Target, a plasmid stabilization system protein from Granulicella mallensis: MEARVPDKALCCISAYQLTPKATRDIFDIWLWIALDSVESADRVEIAILENCQMLAEMPKAGHLRIDLTKKAVLVWPASPYDKYVIVYDPRSNPLRILRVVHASRRKVWRRGI

Starting design, a 79-residue minibinder: DQAKKLYILFSIFGDMLRYMEKTGNEGSIKEVFKELPKDPEFGKNFRENPELAEKNLDLYEEMYEKYKEKKKEREKKNQ

This is the structural model for those sequences.
């Protein structure tokens, strides 16, 4: 029997790879939301993963943030939860997802890139 | 594969939390995992992915400790 994974979120597995930091970022986001609602935490996780898959298919979709780093990384707000920002290396293959950060903590993640 | 494993791993953890809240069971994760797959409401993901669940028991214990820590942090902010 197949797992209860939404086809959209995970149908194209291995098109991107999460760094250990990005994985920890997603876990911390999930935990914080799960304190109030596991269902909401799951929905946010799925949305982040769906956006990662879309970025693997359209790596130039994001925006430069040269104010944050000299590295050629792009940022993408994860629709529909735009407060979570995906940071990735658009030249990598599989696409490397470097961080996933909360927009309200911009000063913190600006320094951590 | 990595994304699928991550989603399933988190889904089982969420099921575990809801099961523990429903039953009032705060025993070890190992003991909870003996009963969780029997639960018709919250056991499905575990039953469909028993190897992933069993291989990651230590990880689930670490995740639960982090969950409790964050819950205490949330409660301090609400005071």
């Amino acid at each position: 029997m197949e797992a209860r994974v939404p086809d959209k979120a995970l149908c194209c597995i291995s098109a991107y790879q999460l760094t250990p930091k990005a994985t920890r970022d997603i876990f911390d986001i999930w935990l914080w939301i799960a304190l109030d609602s596991v269902e909401s935490a799951d929905r946010v996780e799925i949305a982040i993963l769906e956006n990662c898959q879309m970025l693997a298919e359209m790596p130039k979709a994001g925006h430069l943030r040269i104010d944050l780093t000299k590295k050629a990384v792009l940022v993408w707000p994860a629709s529909p939860y735009d407060k979570y920002v995906i940071v990735y290396d658009p030249r990598s293959n599989p696409l490397r997802i470097l961080r996933v950060v909360h927009a309200s903590r911009r000063k913190v993640w600006r320094r951590g890139i | 594969d990595q994304a699928k494993k991550l989603y399933i791993l988190f889904s089982i953890f969420g099921d575990m939390l809801r099961y523990m809240e429903k039953t009032g069971n705060e025993g070890s994760i190992k003991e909870v995992f003996k009963e969780l797959p029997k639960d018709p409401e919250f056991g499905k993901n575990f039953r469909e992915n028993p190897e992933l669940a069993e291989k990651n028991l230590d990880l689930y214990e670490e995740m639960y400790e982090k969950y409790k820590e964050k819950k205490k942090e949330r409660e301090k902010k609400n005071q």

The site centers on a target helix that presents hydrophobic Ile26, Phe27, Trp30, Leu31, Trp32 and Leu35, with charged Arg24, Asp28, Asp36, Glu39 and Glu45 nearby. The binder meets it with helices 1 and 4. All structures and binding effects here are predictions; none come from measurements. Each trial alters the template, meaning the best design so far.

## Trial 1: positions 4 and 7

In binder helix 1, Lys4 grazes target Leu10, while Tyr7 rests against target Leu10 and Ile46. Would p.Lys4Arg with p.Tyr7Thr likely compromise the binder's hold?

Result: Unlikely; the hold is predicted to tighten, and this variant becomes the template. Arg4 has no lasting target contact, Thr7 hydrogen-bonds to target Glu45, and binder Leu17 now meets target Trp30. The small, polar threonine may suit its acidic neighbor, but neither substitution can be credited alone.

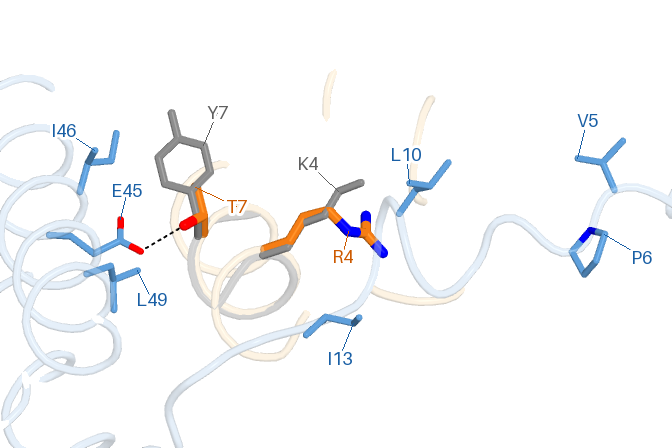
The p.Tyr7Thr and p.Lys4Arg substitutions near target Leu10, Glu45 and Ile46, with old side chains gray, new ones orange and target residues blue. Only one of the repeated predictions is pictured each time, with dashes for its possible hydrogen bonds; some don't hold up in repeat predictions, and the text doesn't count them.

## Trial 2: position 67

Binder Tyr67, in helix 4, lies against target Leu35. True or false: with p.Tyr67Lys, the binder is predicted to bind less well than the template.

Result: True, far less well. Lys67 still reaches Leu35, but binder Leu17 loses target Trp30. A flexible, charged chain probably covers this hydrophobic patch less effectively than a ring.

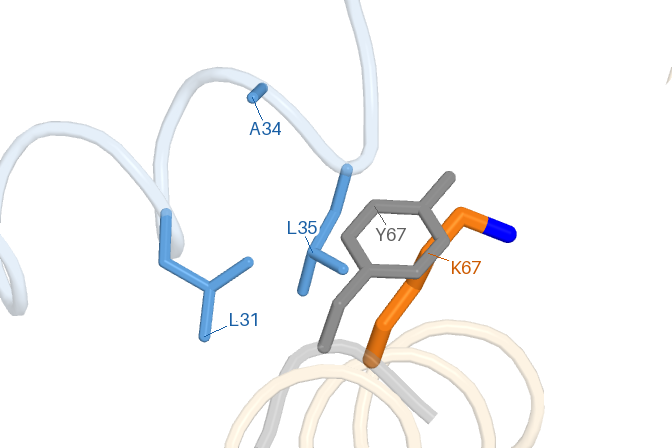
The p.Tyr67Lys substitution beside target Leu31, Ala34 and Leu35.

## Trial 3: position 13

Binder Phe13, in helix 1, packs against target Trp30 and Leu31. Would p.Phe13Tyr be a step backward?

Result: Yes, predicted binding worsens sharply. Tyr13 keeps the same partners, so the contacts alone do not explain the drop. The added hydroxyl may crowd this nonpolar spot or be costly to bury.

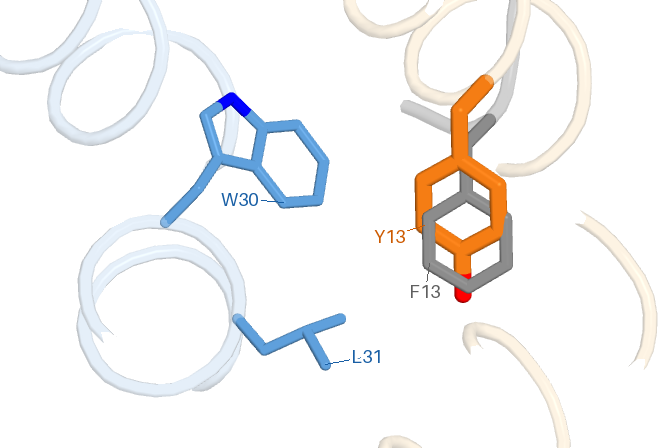
The p.Phe13Tyr substitution beside target Trp30 and Leu31.

## Trial 4: positions 18 and 74

Binder Arg18, in helix 1, touches target Val38 and forms a salt bridge with Glu39. Binder Arg74, in helix 4, lies on target Trp32 and Leu35, hydrogen-bonds to the Trp32 backbone and pairs with Asp36. Is the interaction likely to be reinforced by p.Arg18Ser with p.Arg74Ala?

Result: No, it is likely to be severely undermined. Neither short side chain keeps a steady target contact. Losing both reach and positive charge near these acidic residues is the probable cause, though each arrest of contact cannot be weighed separately.

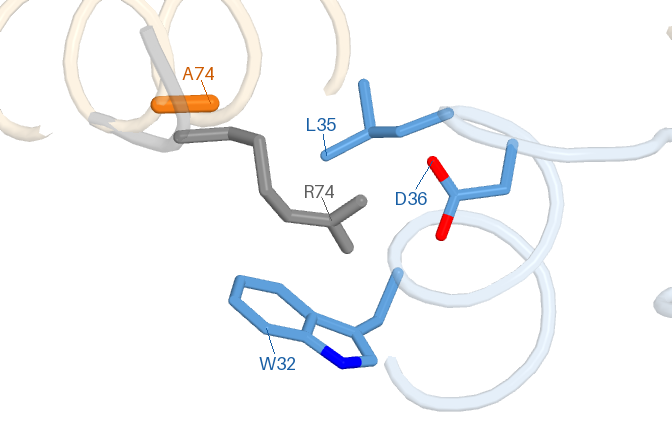
The p.Arg74Ala substitution beside target Trp32, Leu35 and Asp36.

## Trial 5: position 10

Binder Phe10, in helix 1, nestles among target Ile26, Phe27, Trp30 and Glu45. What happens to binding in the p.Phe10Tyr variant?

Result: It likely goes down. Tyr10 keeps those neighbors and adds a hydrogen bond to the Phe27 backbone, while binder Phe13 loses target Leu31. The new bond may not repay the cost of fitting a hydroxyl into a largely hydrophobic pocket.

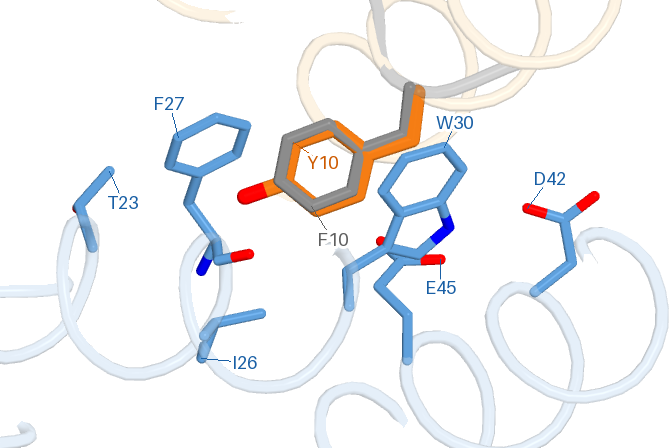
The p.Phe10Tyr substitution among target Ile26, Phe27, Trp30 and Glu45.

## Trial 6: position 71

Binder Lys71, in helix 4, leans on target Leu35. Would p.Lys71His likely compromise the hold?

Result: Yes, it likely does. His71 also touches Leu35, so no lost contact accounts for this. A short, polar ring may fit the leucine less well than a long, flexible chain.

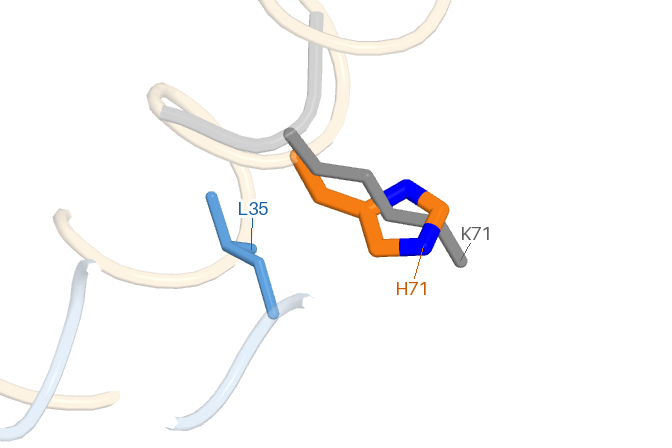
The p.Lys71His substitution beside target Leu35.

## Trial 7: position 2

At the start of helix 1, binder Gln2 packs against target Leu18, a strand residue, and hydrogen-bonds to its backbone. True or false: p.Gln2Glu leaves the binder with weaker predicted binding than the template.

Result: True, it is expected to bind less well. Glu2 makes no stable target contact. Glutamine's amide can donate a hydrogen bond whereas a carboxylate cannot, which may be why this attachment disappears.

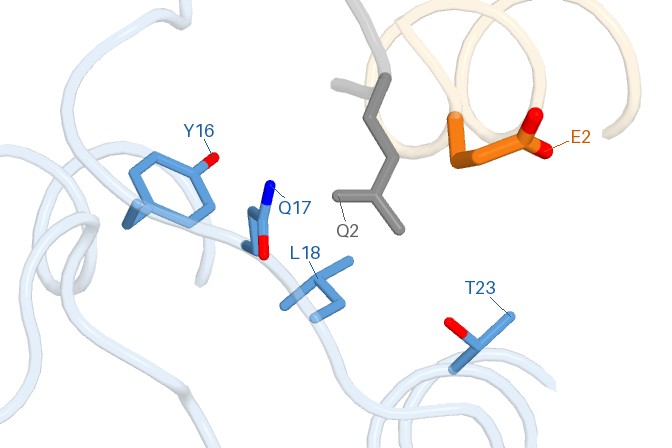
The p.Gln2Glu substitution near target Tyr16, Gln17, Leu18 and Thr23.

## Trial 8: position 1

Binder Asp1, at the loop-like tip of the chain, has no consistent target contact. Would p.Asp1Ile be a step backward?

Result: Yes, modelled binding worsens. Ile1 only brushes target Leu18 and Thr23, and binder Gln2 loses both its packing and its hydrogen bond with Leu18. A glancing contact seems a poor exchange for that attachment.

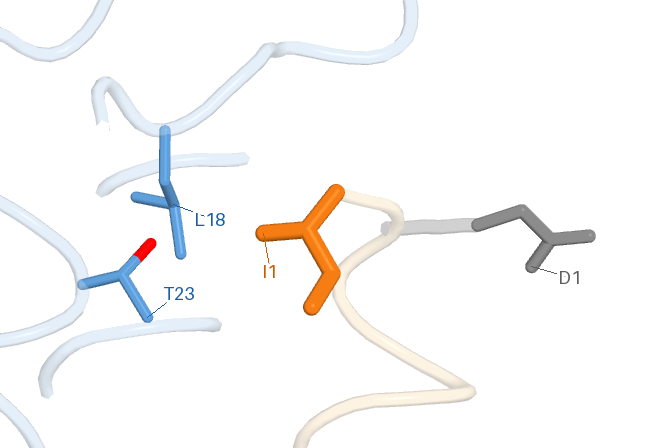
The p.Asp1Ile substitution near target Leu18 and Thr23, with the old binder laid onto the new pose.

## Trial 9: position 66

Binder Lys66, in helix 4, lies across target Phe27 and Leu31, close to the likewise positive Arg24. Is the interaction likely to be reinforced by p.Lys66Glu?

Result: Yes, likely reinforced, and this variant becomes the template. Glu66 forms a salt bridge with Arg24. Turning repulsion into attraction apparently outweighs the drawbacks: Glu66 gives up the packing and sits near negative target Asp28, and binder Phe13 loses Leu31.

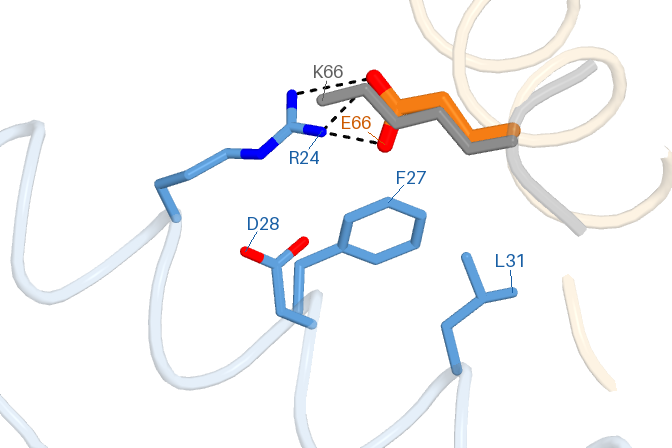
The p.Lys66Glu substitution among target Arg24, Phe27, Asp28 and Leu31.

## Trial 10: positions 10 and 73

Binder Phe10 sits against target Ile26, Phe27, Trp30 and Glu45, while binder Glu73, in helix 4, skims target Trp32. What happens to binding with p.Phe10Met and p.Glu73Asp together?

Result: It likely falls. Met10 keeps the other partners but misses Ile26, Asp73 has no steady contact, and binder Thr7 loses its hydrogen bond to Glu45. Methionine may fill the pocket less completely than a ring, though either substitution could be responsible.

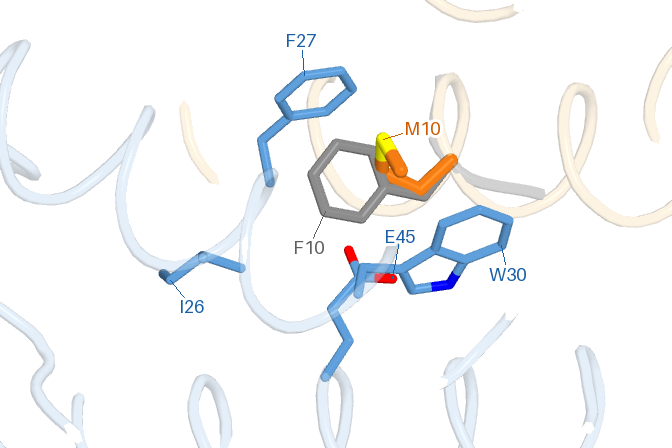
The p.Phe10Met substitution among target Ile26, Phe27, Trp30 and Glu45.

## Trial 11: position 10

In the template carrying Glu66, binder Phe10 still contacts target Ile26, Phe27, Trp30 and Glu45. Would p.Phe10Tyr likely compromise the hold in this setting?

Result: Yes, the hold probably loosens here too. Tyr10 again hydrogen-bonds to the Phe27 backbone, and this time it loses Ile26. The repeat suggests that the pocket prefers a ring without a hydroxyl.

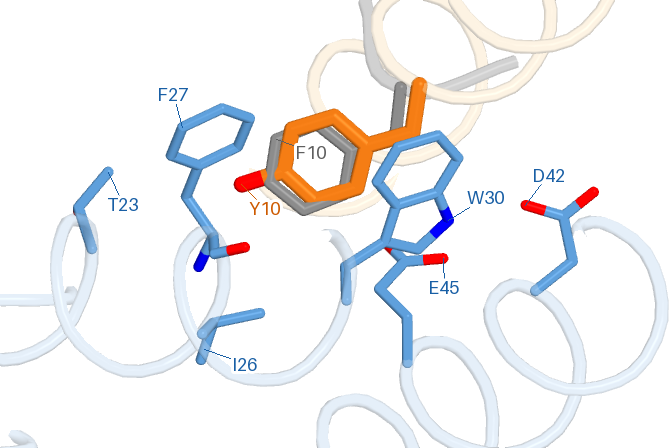
The p.Phe10Tyr substitution with target Thr23, Ile26, Phe27, Trp30, Asp42 and Glu45.

## Trial 12: position 63

Binder Met63, in helix 4, rests on target Phe27. True or false: with p.Met63Leu, predicted binding falls below that of the template.

Result: False; it is predicted to bind about as well, and the template keeps Met63. Leu63 also rests on Phe27, now joined by binder Leu6 and Leu59. Binder Phe13 regains target Leu31, while binder Arg74 stops packing on Trp32. Either hydrophobic side chain seems adequate here.

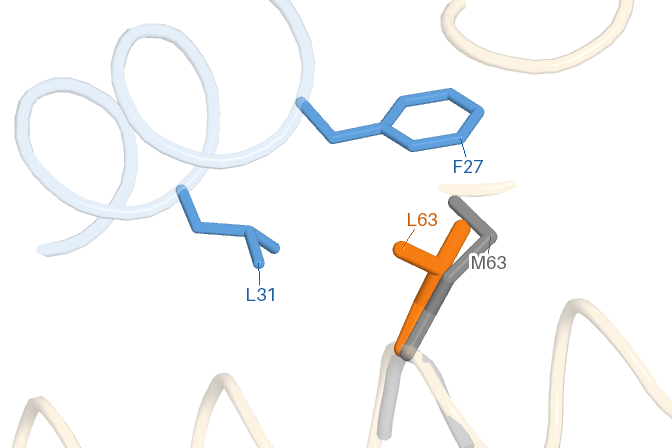
The p.Met63Leu substitution beside target Phe27 and Leu31.

## Trial 13: position 13

Binder Phe13 now packs only against target Trp30. Would p.Phe13Leu be a step backward?

Result: No, it is a predicted step forward and gives the new template. Leu13 touches both Trp30 and Phe27, binder Leu6 and Leu59 also reach Phe27, and binder Glu62 forms a salt bridge with target Arg24. Binder Lys70 loses Leu35, and Arg74 no longer packs on Trp32. A smaller nonpolar residue may let both helices settle around Phe27.

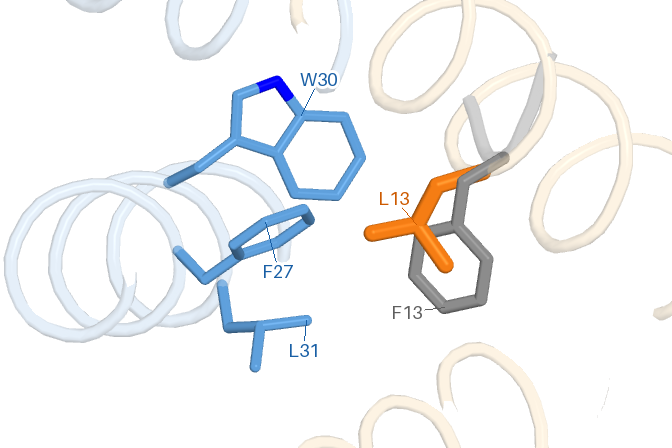
The p.Phe13Leu substitution beside target Phe27, Trp30 and Leu31.

## Trial 14: position 71

Binder Lys71 still lies along target Leu35. Is the interaction likely to be reinforced by p.Lys71Met?

Result: No, it is likely left much as it is, and Lys71 stays. Met71 keeps the Leu35 contact, binder Lys70 regains it, and binder Arg74 hydrogen-bonds to the Leu35 backbone. Taken with the histidine result, this suggests that a long, flexible chain matters more than charge.

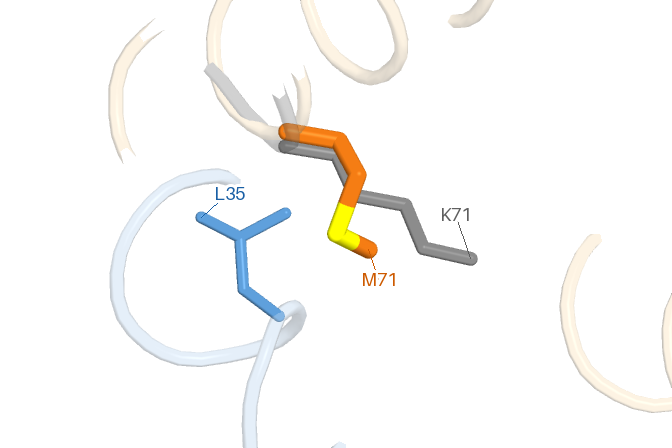
The p.Lys71Met substitution beside target Leu35.

## Trial 15: position 67

Binder Tyr67 now covers target Leu31, Ala34 and Leu35. What happens to binding in the p.Tyr67Phe variant?

Result: It likely stays about level, so the template retains Tyr67. Phe67 covers the same residues. The hydroxyl appears dispensable, and the ring, which lysine lacks, probably does the work.

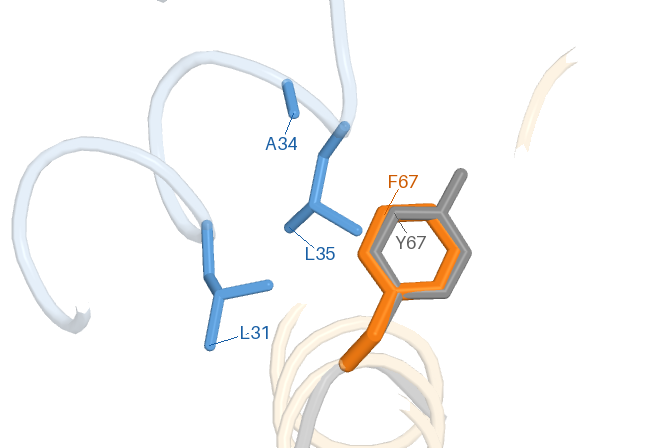
The p.Tyr67Phe substitution beside target Leu31, Ala34 and Leu35.

## Trial 16: positions 13 and 73

Binder Leu13 contacts target Phe27 and Trp30, and binder Glu73 packs against target Trp32. Would p.Leu13Tyr with p.Glu73Asp likely compromise the hold?

Result: Yes, likely by a wide margin. No reliable bound arrangement emerges, so the new contacts are unknown. Tyrosine's earlier showing at position 13 makes it a suspect, but Asp73 also appears in another weaker variant and may contribute.

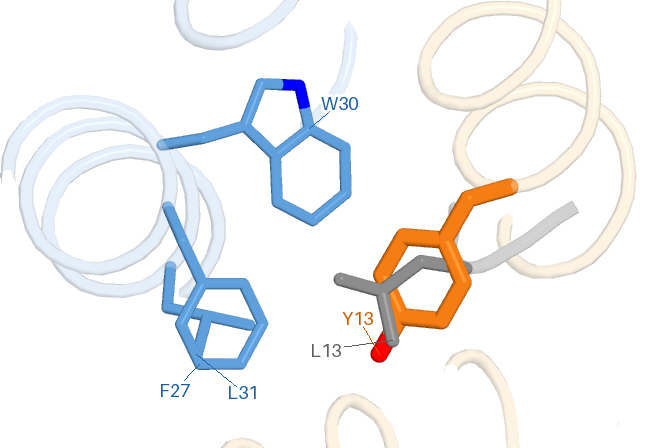
The p.Leu13Tyr substitution near target Phe27, Trp30 and Leu31.

## What the target wants

The best design comes from trial 13 and carries p.Lys4Arg, p.Tyr7Thr, p.Phe13Leu and p.Lys66Glu. It is predicted to bind far better than the starting design, with a confidently modelled interface.

Final design: DQARKLTILFSILGDMLRYMEKTGNEGSIKEVFKELPKDPEFGKNFRENPELAEKNLDLYEEMYEEYKEKKKEREKKNQ

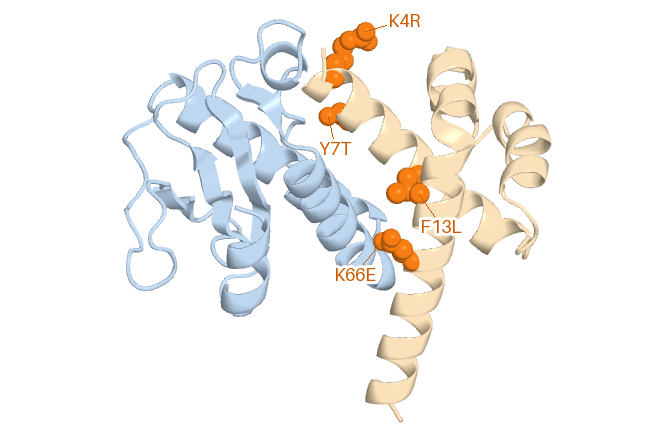
The whole final complex, with the target pale blue, the binder pale orange and side chains that differ from the start shown as orange spheres.

The predictions favor a nonpolar core around target Phe27 and Trp30. Binder position 10 does best with phenylalanine and position 13 with leucine, supported by Leu6, Leu17, Leu59 and methionine or leucine at 63. Target Leu31, Ala34 and Leu35 suit an aromatic ring at binder position 67, with a long lysine or methionine at 71.

Around that core, they favor matched polar partners. Binder Glu62 and Glu66 pair with target Arg24, Lys70 with Asp28, and Arg74 with Asp36, while Gln2 bonds to the Leu18 backbone and Thr7 to Glu45.

The predictions argue against tyrosine at binder position 10 or 13, lysine at 66 or 67, histidine at 71, changes at 1 or 2 that detach the tip from target Leu18, and shortening Arg18 and Arg74 together.